# Side-chain preferences in a nanobody against a HigA2-like protein

One helical leucine stands out on the target, a bacterial HigA2-like helix-turn-helix domain-containing protein. The starting nanobody surrounds it with residues from its framework and all three binding loops (CDRs), touching both side chain and backbone. All structures and binding effects described here are computed, not measured.

Target sequence: MTDLKISKGSANVFADLGFGPQESQNLLLRSQTMVALVQWFHASGLTQAVAAKTLGVTQPRLNQLLKGKIEIFSLDALVNMATSAGMRVGLSIRPQTSVKVRTAAPAKRAPNTKQGLRAAG

Starting nanobody: EVQLVESGGGLVQPGGSLRLSCAASGFEIDEYDISWVRQAPGKGLEWIGRITMGGSTKYNPSLKSLVTISRDNSKNTLYLQMNSLRAEDTATYYCARLAFLGGEPGVIWGQGTTVTVSS

In silico complex, binder last:
């Protein structure tokens, strides 16, 4: 797996690829839910065909999720799939504490990239 | 193994044109959205544009008249055509894709190709 190339880049990976703050926050939530589903699938021992039926999607749709195609999944669809997999999905909403001018903040990825999201289980 | 390799950089005179290539391996380029991003010396990253898996393109509005992104699926290669180059276009150019990296959203970057615009 290719590592993130580090020099003067932002820690906000979505901003680096031209996504605005609203879209980036939505993408982050979608990505977290997708990671949980991927981890559920790998822990399940199920074939893709059986897992897809469990999640209420087609097998090609599940394959897209496993490939990490964040852009093509809505948060609604991901929450429904997570519920079908037996997960409880929570949402925490808090006021933003400061103005968000995107800054090149290094290294946020290093503390968190080694921990997968886990389904409650 | 998923990999992106940029090429085609070099020295070009102001007003010139250049086409960069991004060869992908380990995945099909028409199955993902893929972006071009550049970094000028001492500056932050600047997004240039993106081609969607369906083939539609989106561009940084400040660059849209100067660049064109295309791809050749049979060669699994993405291209960036740049025209009317100026000194401020001197940068390392990367192609990049979203991915999961150890349970977090991340980016698969190429190694980059350097373009120098100088008289």
């Amino acid at each position: 797996m290719t590592d993130l190339k580090i020099s003067k880049g932002s820690a906000n990976v979505f901003a680096d690829l031209g996504f605005g703050p609203q879209e980036s926050q939505n993408l982050l939530l979608r990505s977290q839910t997708m990671v949980a589903l991927v981890q559920w699938f790998h822990a399940s021992g199920l074939t893709q065909a059986v897992a897809a039926k469990t999640l209420g999607v087609t097998q090609p749709r599940l394959n897209q999720l496993l490939k990490g195609k964040i852009e093509i999944f809505s948060l609604d669809a991901l929450v429904n799939m997570a519920t079908s997999a037996g997960m409880r999905v929570g949402l925490s909403i808090r006021p933003q504490t400061s103005v968000k001018v995107r800054t090149a903040a290094p290294a946020k990825r290093a503390p968190n990239t080694k921990q997968g999201l886990r389904a409650a289980g | 193994e998923v990999q992106l390799v940029e090429s085609g950089g070099g020295l070009v005179q102001p007003g010139g044109s250049l086409r960069l290539s991004c060869a992908a391996s380990g995945f099909e380029i028409d199955e993902y959205d893929i972006s071009w991003v550049r970094q000028a010396p001492g500056k932050g990253l600047e997004w240039i544009g993106r081609i969607t898996m369906g083939g539609s393109t989106k561009y940084n509005p400040s660059l849209k008249s100067l660049v064109t992104i295309s791809r050749d699926n049979s060669k699994n290669t993405l291209y960036l055509q740049m025209n009317s180059l100026r000194a401020e276009d001197t940068a390392t150019y990367y192609c990049a894709r979203l991915a999961f990296l150890g349970g977090e959203p991340g980016v698969i970057w190429g190694q980059g190709t350097t373009v120098t615009v100088s008289s």

Numbering is sequential along each chain and follows no antibody scheme, making this target leucine Leu17. The baseline is the best design at each stage.

## 1. Positions 98 and 105

The first candidate mutates leucine 98 to isoleucine and proline 105 to alanine in CDR3. The leucine touches target Phe14, Leu17 and Phe19, and the proline target Phe14 and Ser31.

Predicted affinity increases, and both mutations are kept. Binder Ile98 exchanges target Leu17 for Leu27 and Ile70, while Ala105 forms a backbone hydrogen bond with target Gly9. Either the hydrophobic fit or the backbone freed from proline could be responsible.

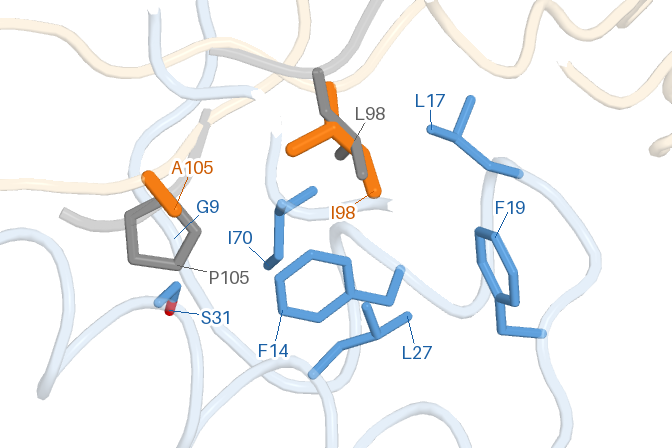
Leucine 98 to isoleucine and proline 105 to alanine, with old side chains gray, new ones orange, and target residues including Gly9, Phe14 and Ile70 blue. These views use one predicted model apiece and draw its polar contacts as dashes; the description keeps to bonds found in a majority of the models.

## 2. Positions 105 and 106

Alanine 105 to threonine alters the residue bonded to target Gly9, and glycine 106 to serine one that grazes target Ser7, Lys8 and Gly9.

The predicted effect is negative, so neither is retained. Binder Thr105 meets target Ser31 but lacks the Gly9 bond, and Ser106 finds no lasting partner. The larger residues may displace this stretch of loop.

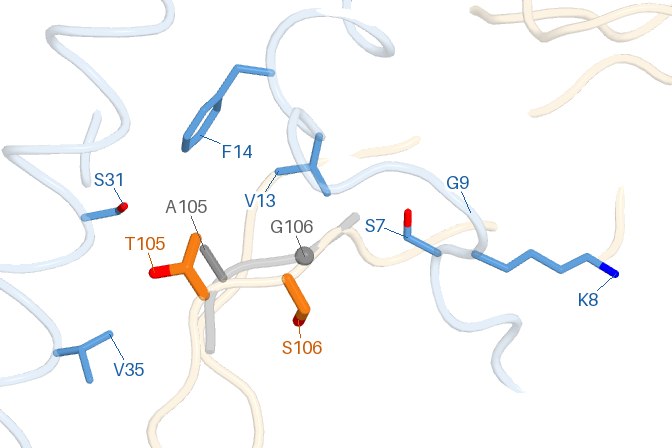
Alanine 105 to threonine and glycine 106 to serine, near target Ser7, Gly9 and Ser31.

## 3. Position 98

Isoleucine 98 to glutamine replaces a side chain lying among target Phe14, Phe19, Leu27 and Ile70.

This is predicted to be severely damaging and is discarded. The nanobody shifts, and Gln98 hydrogen-bonds to the target's Gly68 backbone but loses Phe19 and Leu27. A polar amide probably suits this hydrophobic pocket poorly.

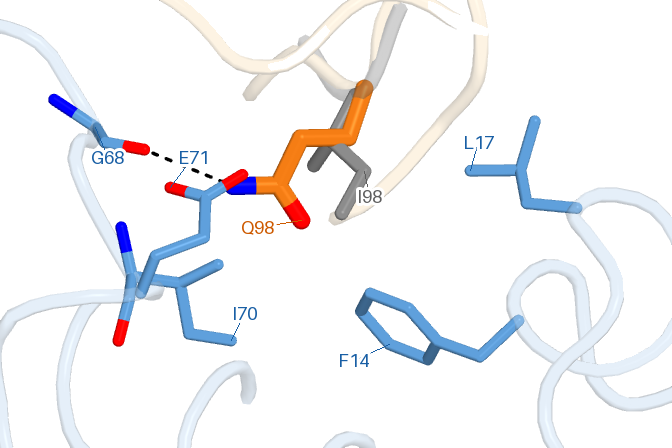
Isoleucine 98 to glutamine near target Phe14, Gly68 and Ile70, with the old binder overlaid on the new pose.

## 4. Position 100

The next mutation is phenylalanine 100 to isoleucine. This CDR3 ring rests against target Ser31, Met34, Val35, Gly68 and Ile70.

The change is predicted to be advantageous and enters the baseline. In an adjusted pose, binder Ile100 keeps target Ser31, Met34 and Ile70, and binder Gly103 gains a backbone hydrogen bond to target Gln39. A smaller hydrophobic group may settle more easily against the helix.

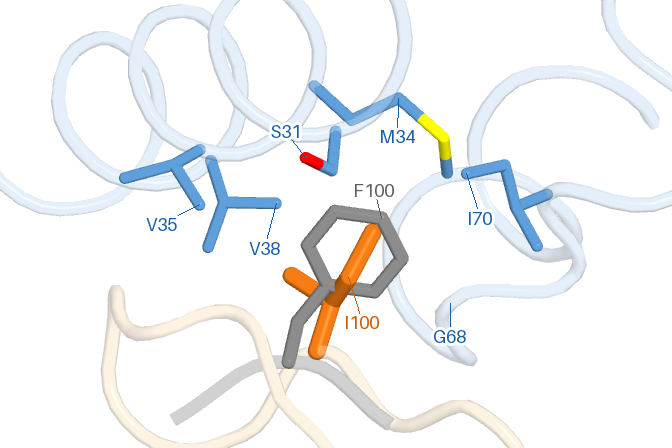
Phenylalanine 100 to isoleucine beside target Ser31, Met34 and Ile70, with the old binder overlaid on the new pose.

## 5. Positions 32 and 100

Tyrosine 32 to arginine accompanies isoleucine 100 to leucine. The CDR1 tyrosine bonds to the target's Lys67 backbone and touches Lys69 and Glu71; the isoleucine contacts target Ser31, Met34 and Ile70.

The pair is predicted to be neutral, and the baseline stands. As the pose moves, binder Arg32 forms a salt bridge with target Glu71, while Leu100 trades target Ile70 for Gly68. Gains and losses may cancel.

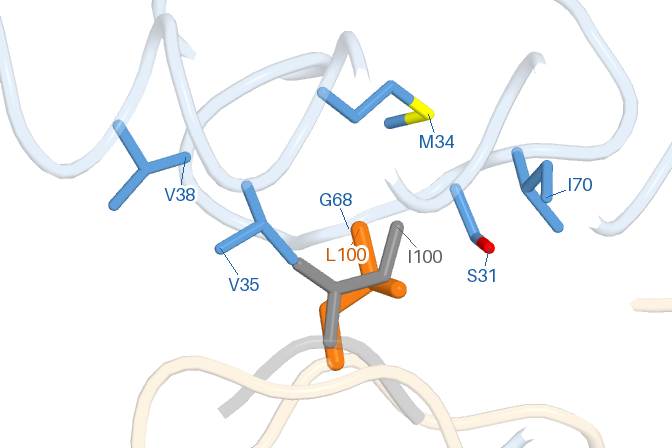
Isoleucine 100 to leucine among target Met34, Gly68 and Ile70.

## 6. Positions 53 and 103

Methionine 53 to leucine changes CDR2's contact with target Ile72, and glycine 103 to alanine changes the CDR3 residue bonded to target Gln39.

Predicted affinity is essentially unchanged, and neither is adopted. Both new residues only brush the target in a shifted pose, suggesting that the original contacts contribute little.

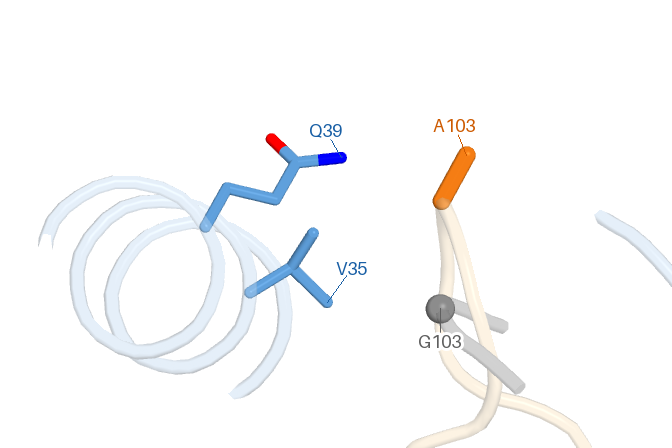
Glycine 103 to alanine beside target Val35 and Gln39.

## 7. Positions 101 and 103

Glycine 103 to alanine recurs opposite target Gln39, now with leucine 101 to asparagine, at a CDR3 position touching target Leu4.

The mutations are predicted to be tolerated, without gain, and are set aside. The pose changes and both contacts give way to glancing ones around target Val35, so this part of the loop appears peripheral.

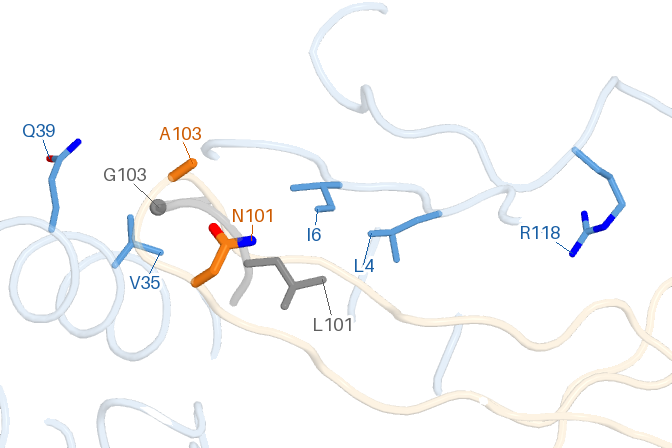
Leucine 101 to asparagine and glycine 103 to alanine, with target Leu4, Val35 and Gln39.

## 8. Positions 32 and 108

This candidate combines tyrosine 32 to asparagine with isoleucine 108 to methionine. The tyrosine engages target Lys67, Lys69 and Glu71, and the CDR3 isoleucine target Leu4.

Predicted affinity decreases sharply, and the baseline holds. Binder Met108 still reaches target Leu4 in the altered pose, but Asn32 merely skims target Lys69. Shortening residue 32 is the likelier cause, although it is not isolated here.

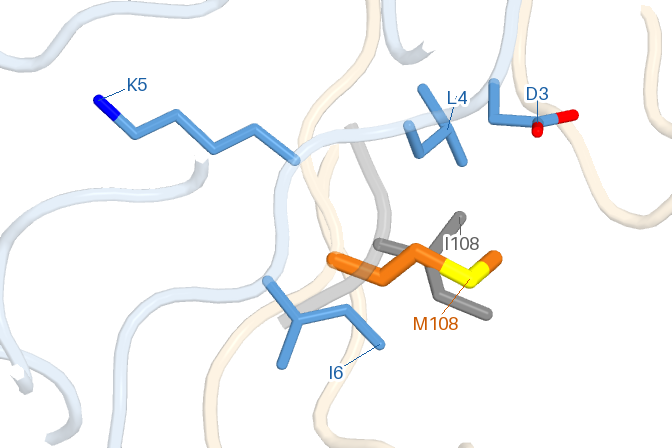
Isoleucine 108 to methionine near target Leu4 and Ile6.

## 9. Positions 32 and 105

Tyrosine 32 to arginine returns alongside alanine 105 to tyrosine. The outgoing tyrosine meets target Lys67, Lys69 and Glu71; the alanine has only faint contacts, including target Ser31 and Val35.

The predicted effect is positive, and both are carried forward. Binder Arg32 pairs with target Glu71 and bonds to the Gly68 backbone. Binder Tyr105 bonds to the target's Gly9 backbone and covers Phe14, Leu28, Ser31 and Val35. Since Arg32 earlier belonged to a neutral pair, the ring's added packing plausibly matters, but the contributions cannot be separated.

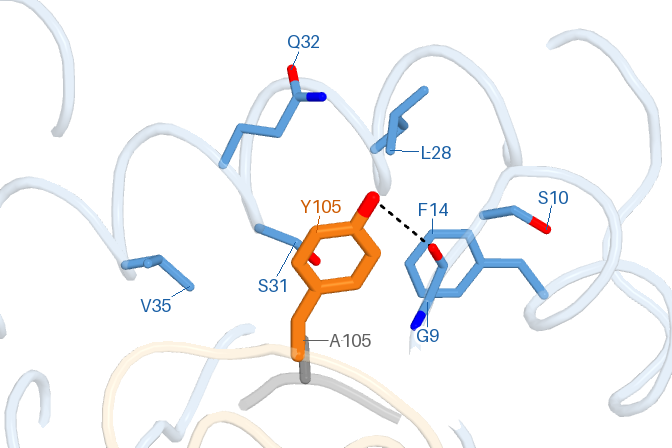
Alanine 105 to tyrosine among target Gly9, Phe14, Leu28 and Val35.

## 10. Positions 33 and 106

Aspartate 33 to asparagine is paired with glycine 106 to isoleucine. The CDR1 aspartate makes a backbone hydrogen bond with target Glu71 despite their like charges; the glycine lightly touches target Ile6, Ser7 and Val13.

The pair is predicted to be strongly deleterious and is dropped. Binder Asn33 keeps the bond and Ile106 meets target Ile6 and Ser7, but binder Ile98 and Ile100 both lose target Ile70. Disturbed packing may outweigh any relief of repulsion.

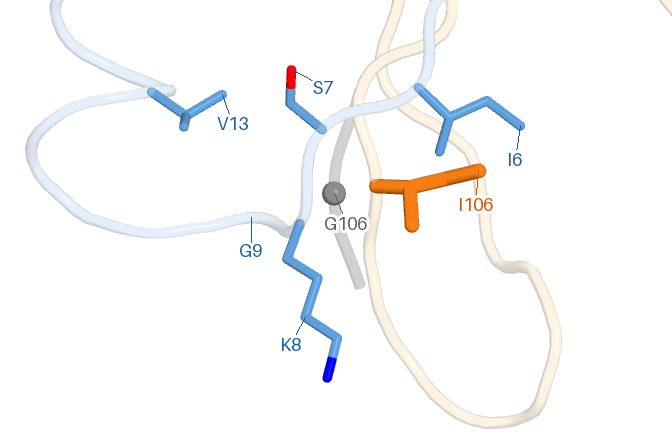
Glycine 106 to isoleucine beside target Ile6, Ser7 and Val13.

## 11. Positions 33 and 106 again

The same binder residues, facing target Glu71 and the Ile6 strand respectively, undergo aspartate 33 to arginine and glycine 106 to glutamine.

The candidate scores far below the baseline in prediction and is rejected. No reliable binding arrangement emerges, so contacts cannot explain the result.

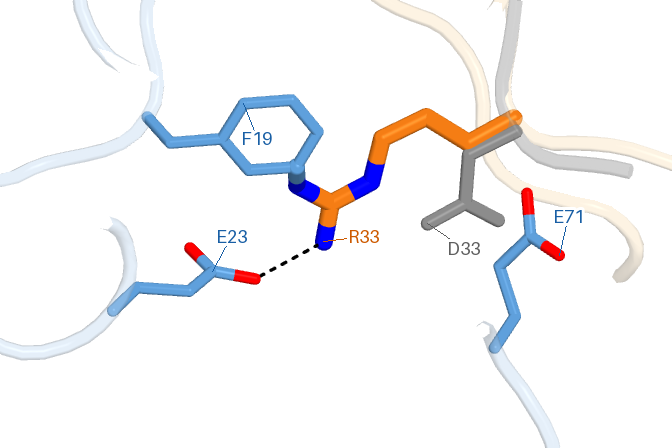
Aspartate 33 to arginine with target Phe19, Glu23 and Glu71.

## 12. Positions 97 and 100

Arginine 97 to isoleucine joins isoleucine 100 to phenylalanine in CDR3. The arginine grazes target Leu17 and Lys67, while the outgoing isoleucine contacts target Ser31, Met34, Val35 and Ile70.

A large negative effect is predicted, and neither is kept. The nanobody repositions, Phe100 moves to target Val38 and Gly68, and binder Arg32 loses its salt bridge. This fits the earlier preference for isoleucine at 100, though removing Arg97 may contribute.

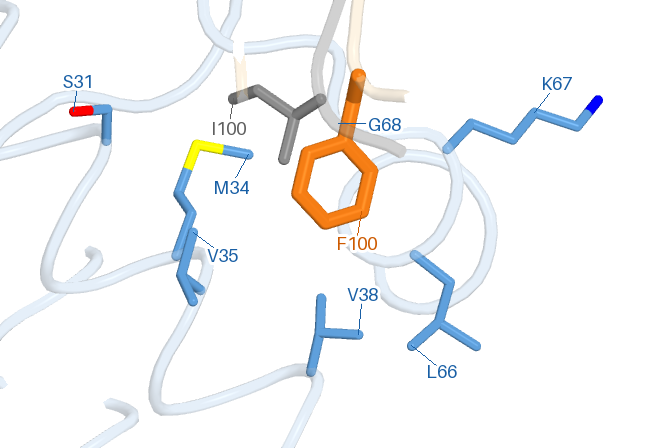
Isoleucine 100 to phenylalanine near target Met34, Val38 and Gly68.

## 13. Position 32

Arginine 32 to asparagine is the sole mutation, at a residue engaging target Gly68, Lys69 and Glu71.

Predicted affinity decreases, so arginine stays. Binder Asn32 hydrogen-bonds to target Glu71 but loses the salt bridge and the other two partners. Both reach and charge probably count.

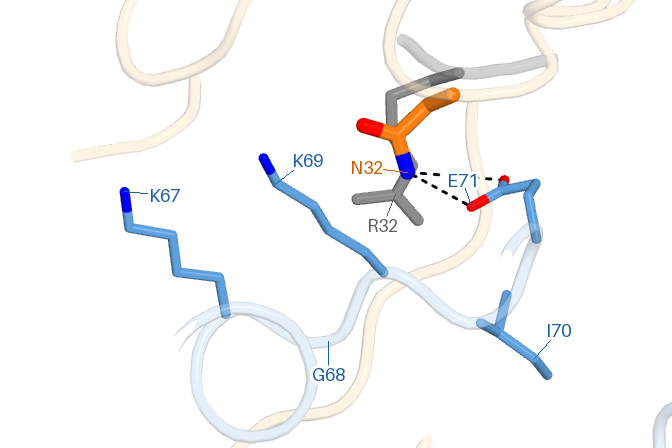
Arginine 32 to asparagine beside target Gly68, Lys69 and Glu71.

## 14. Position 53

Methionine 53 to phenylalanine places a ring at CDR2's contact with target Ile72.

The predicted effect is neutral, and methionine remains. Binder Phe53 touches target Glu71 as well as Ile72, but this position seems indifferent among the hydrophobic residues tried.

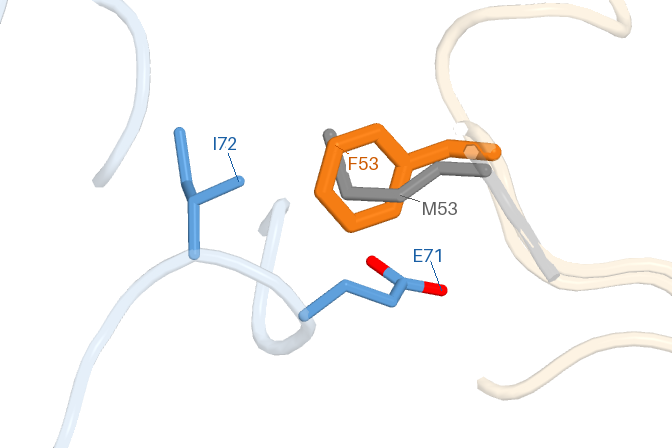
Methionine 53 to phenylalanine next to target Glu71 and Ile72.

## 15. Positions 50 and 105

Arginine 50 to tryptophan comes with tyrosine 105 to tryptophan. The CDR2 arginine bonds to the target's Leu17 backbone and touches Phe19; the tyrosine spans target Gly9, Phe14 and the Ser31 helix.

The combination is predicted to be deleterious and is not retained. Binder Trp105 adds target Ser10 and Val13, while Trp50 lies against target Leu17, Gly18 and Phe19 without the hydrogen bond. That loss, or crowding by either ring, could be the cause.

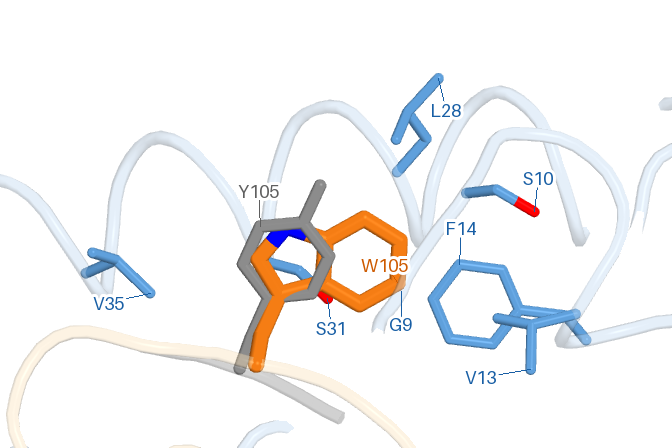
Tyrosine 105 to tryptophan among target Gly9, Val13, Phe14 and Leu28.

## 16. Position 98

Isoleucine 98 to proline revisits the pocket of target Phe14, Phe19, Leu27 and Ile70.

Predicted affinity decreases, leaving the baseline intact. The pose shifts, and binder Pro98 contacts only target Leu17. Proline probably cannot fill the pocket and may also bend the loop.

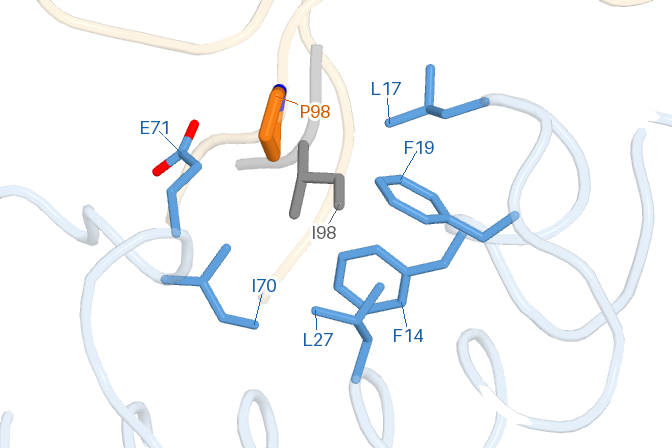
Isoleucine 98 to proline with target Phe14, Leu17, Phe19 and Ile70.

## The resulting design and the target's preferences

Candidate 9 is the best overall, with predicted affinity far above the start. Its net mutations are tyrosine 32 to arginine, leucine 98 to isoleucine, phenylalanine 100 to isoleucine and proline 105 to tyrosine.

Final nanobody: EVQLVESGGGLVQPGGSLRLSCAASGFEIDERDISWVRQAPGKGLEWIGRITMGGSTKYNPSLKSLVTISRDNSKNTLYLQMNSLRAEDTATYYCARIAILGGEYGVIWGQGTTVTVSS

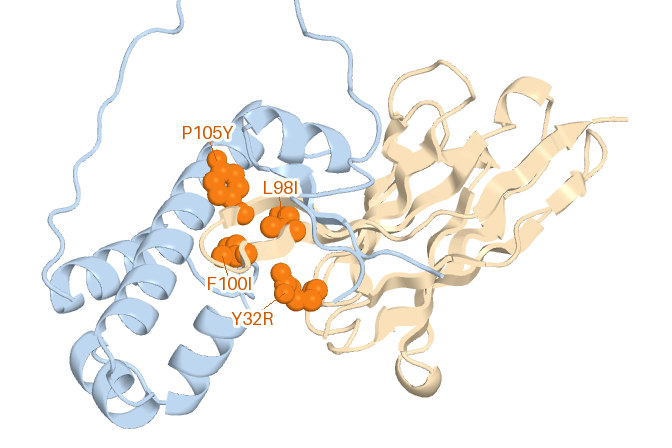
The final complex, with the target pale blue, the binder pale orange and side chains that differ from the start as orange spheres.

The predictions favor a hydrophobic CDR3 core: isoleucine at 98 among target Phe14, Phe19, Leu27 and Ile70, and isoleucine at 100 against target Ser31 and Met34. They also favor, as a pair, tyrosine at 105 reaching target Gly9 and a long, positive arginine at 32 facing target Glu71. Binder Ser35, Trp47 and Arg50 hold the backbone of target Leu17, while binder Val107 and Trp109 pair with the target strand at Ser7 and Lys5.

Binder positions 53, 101 and 103 appear permissive. The predictions disfavor glutamine or proline at 98, phenylalanine at 100 and asparagine at 32. Replacing binder Gly106, Asp33 or Arg50 also looks unfavorable, though that evidence comes only from paired mutations.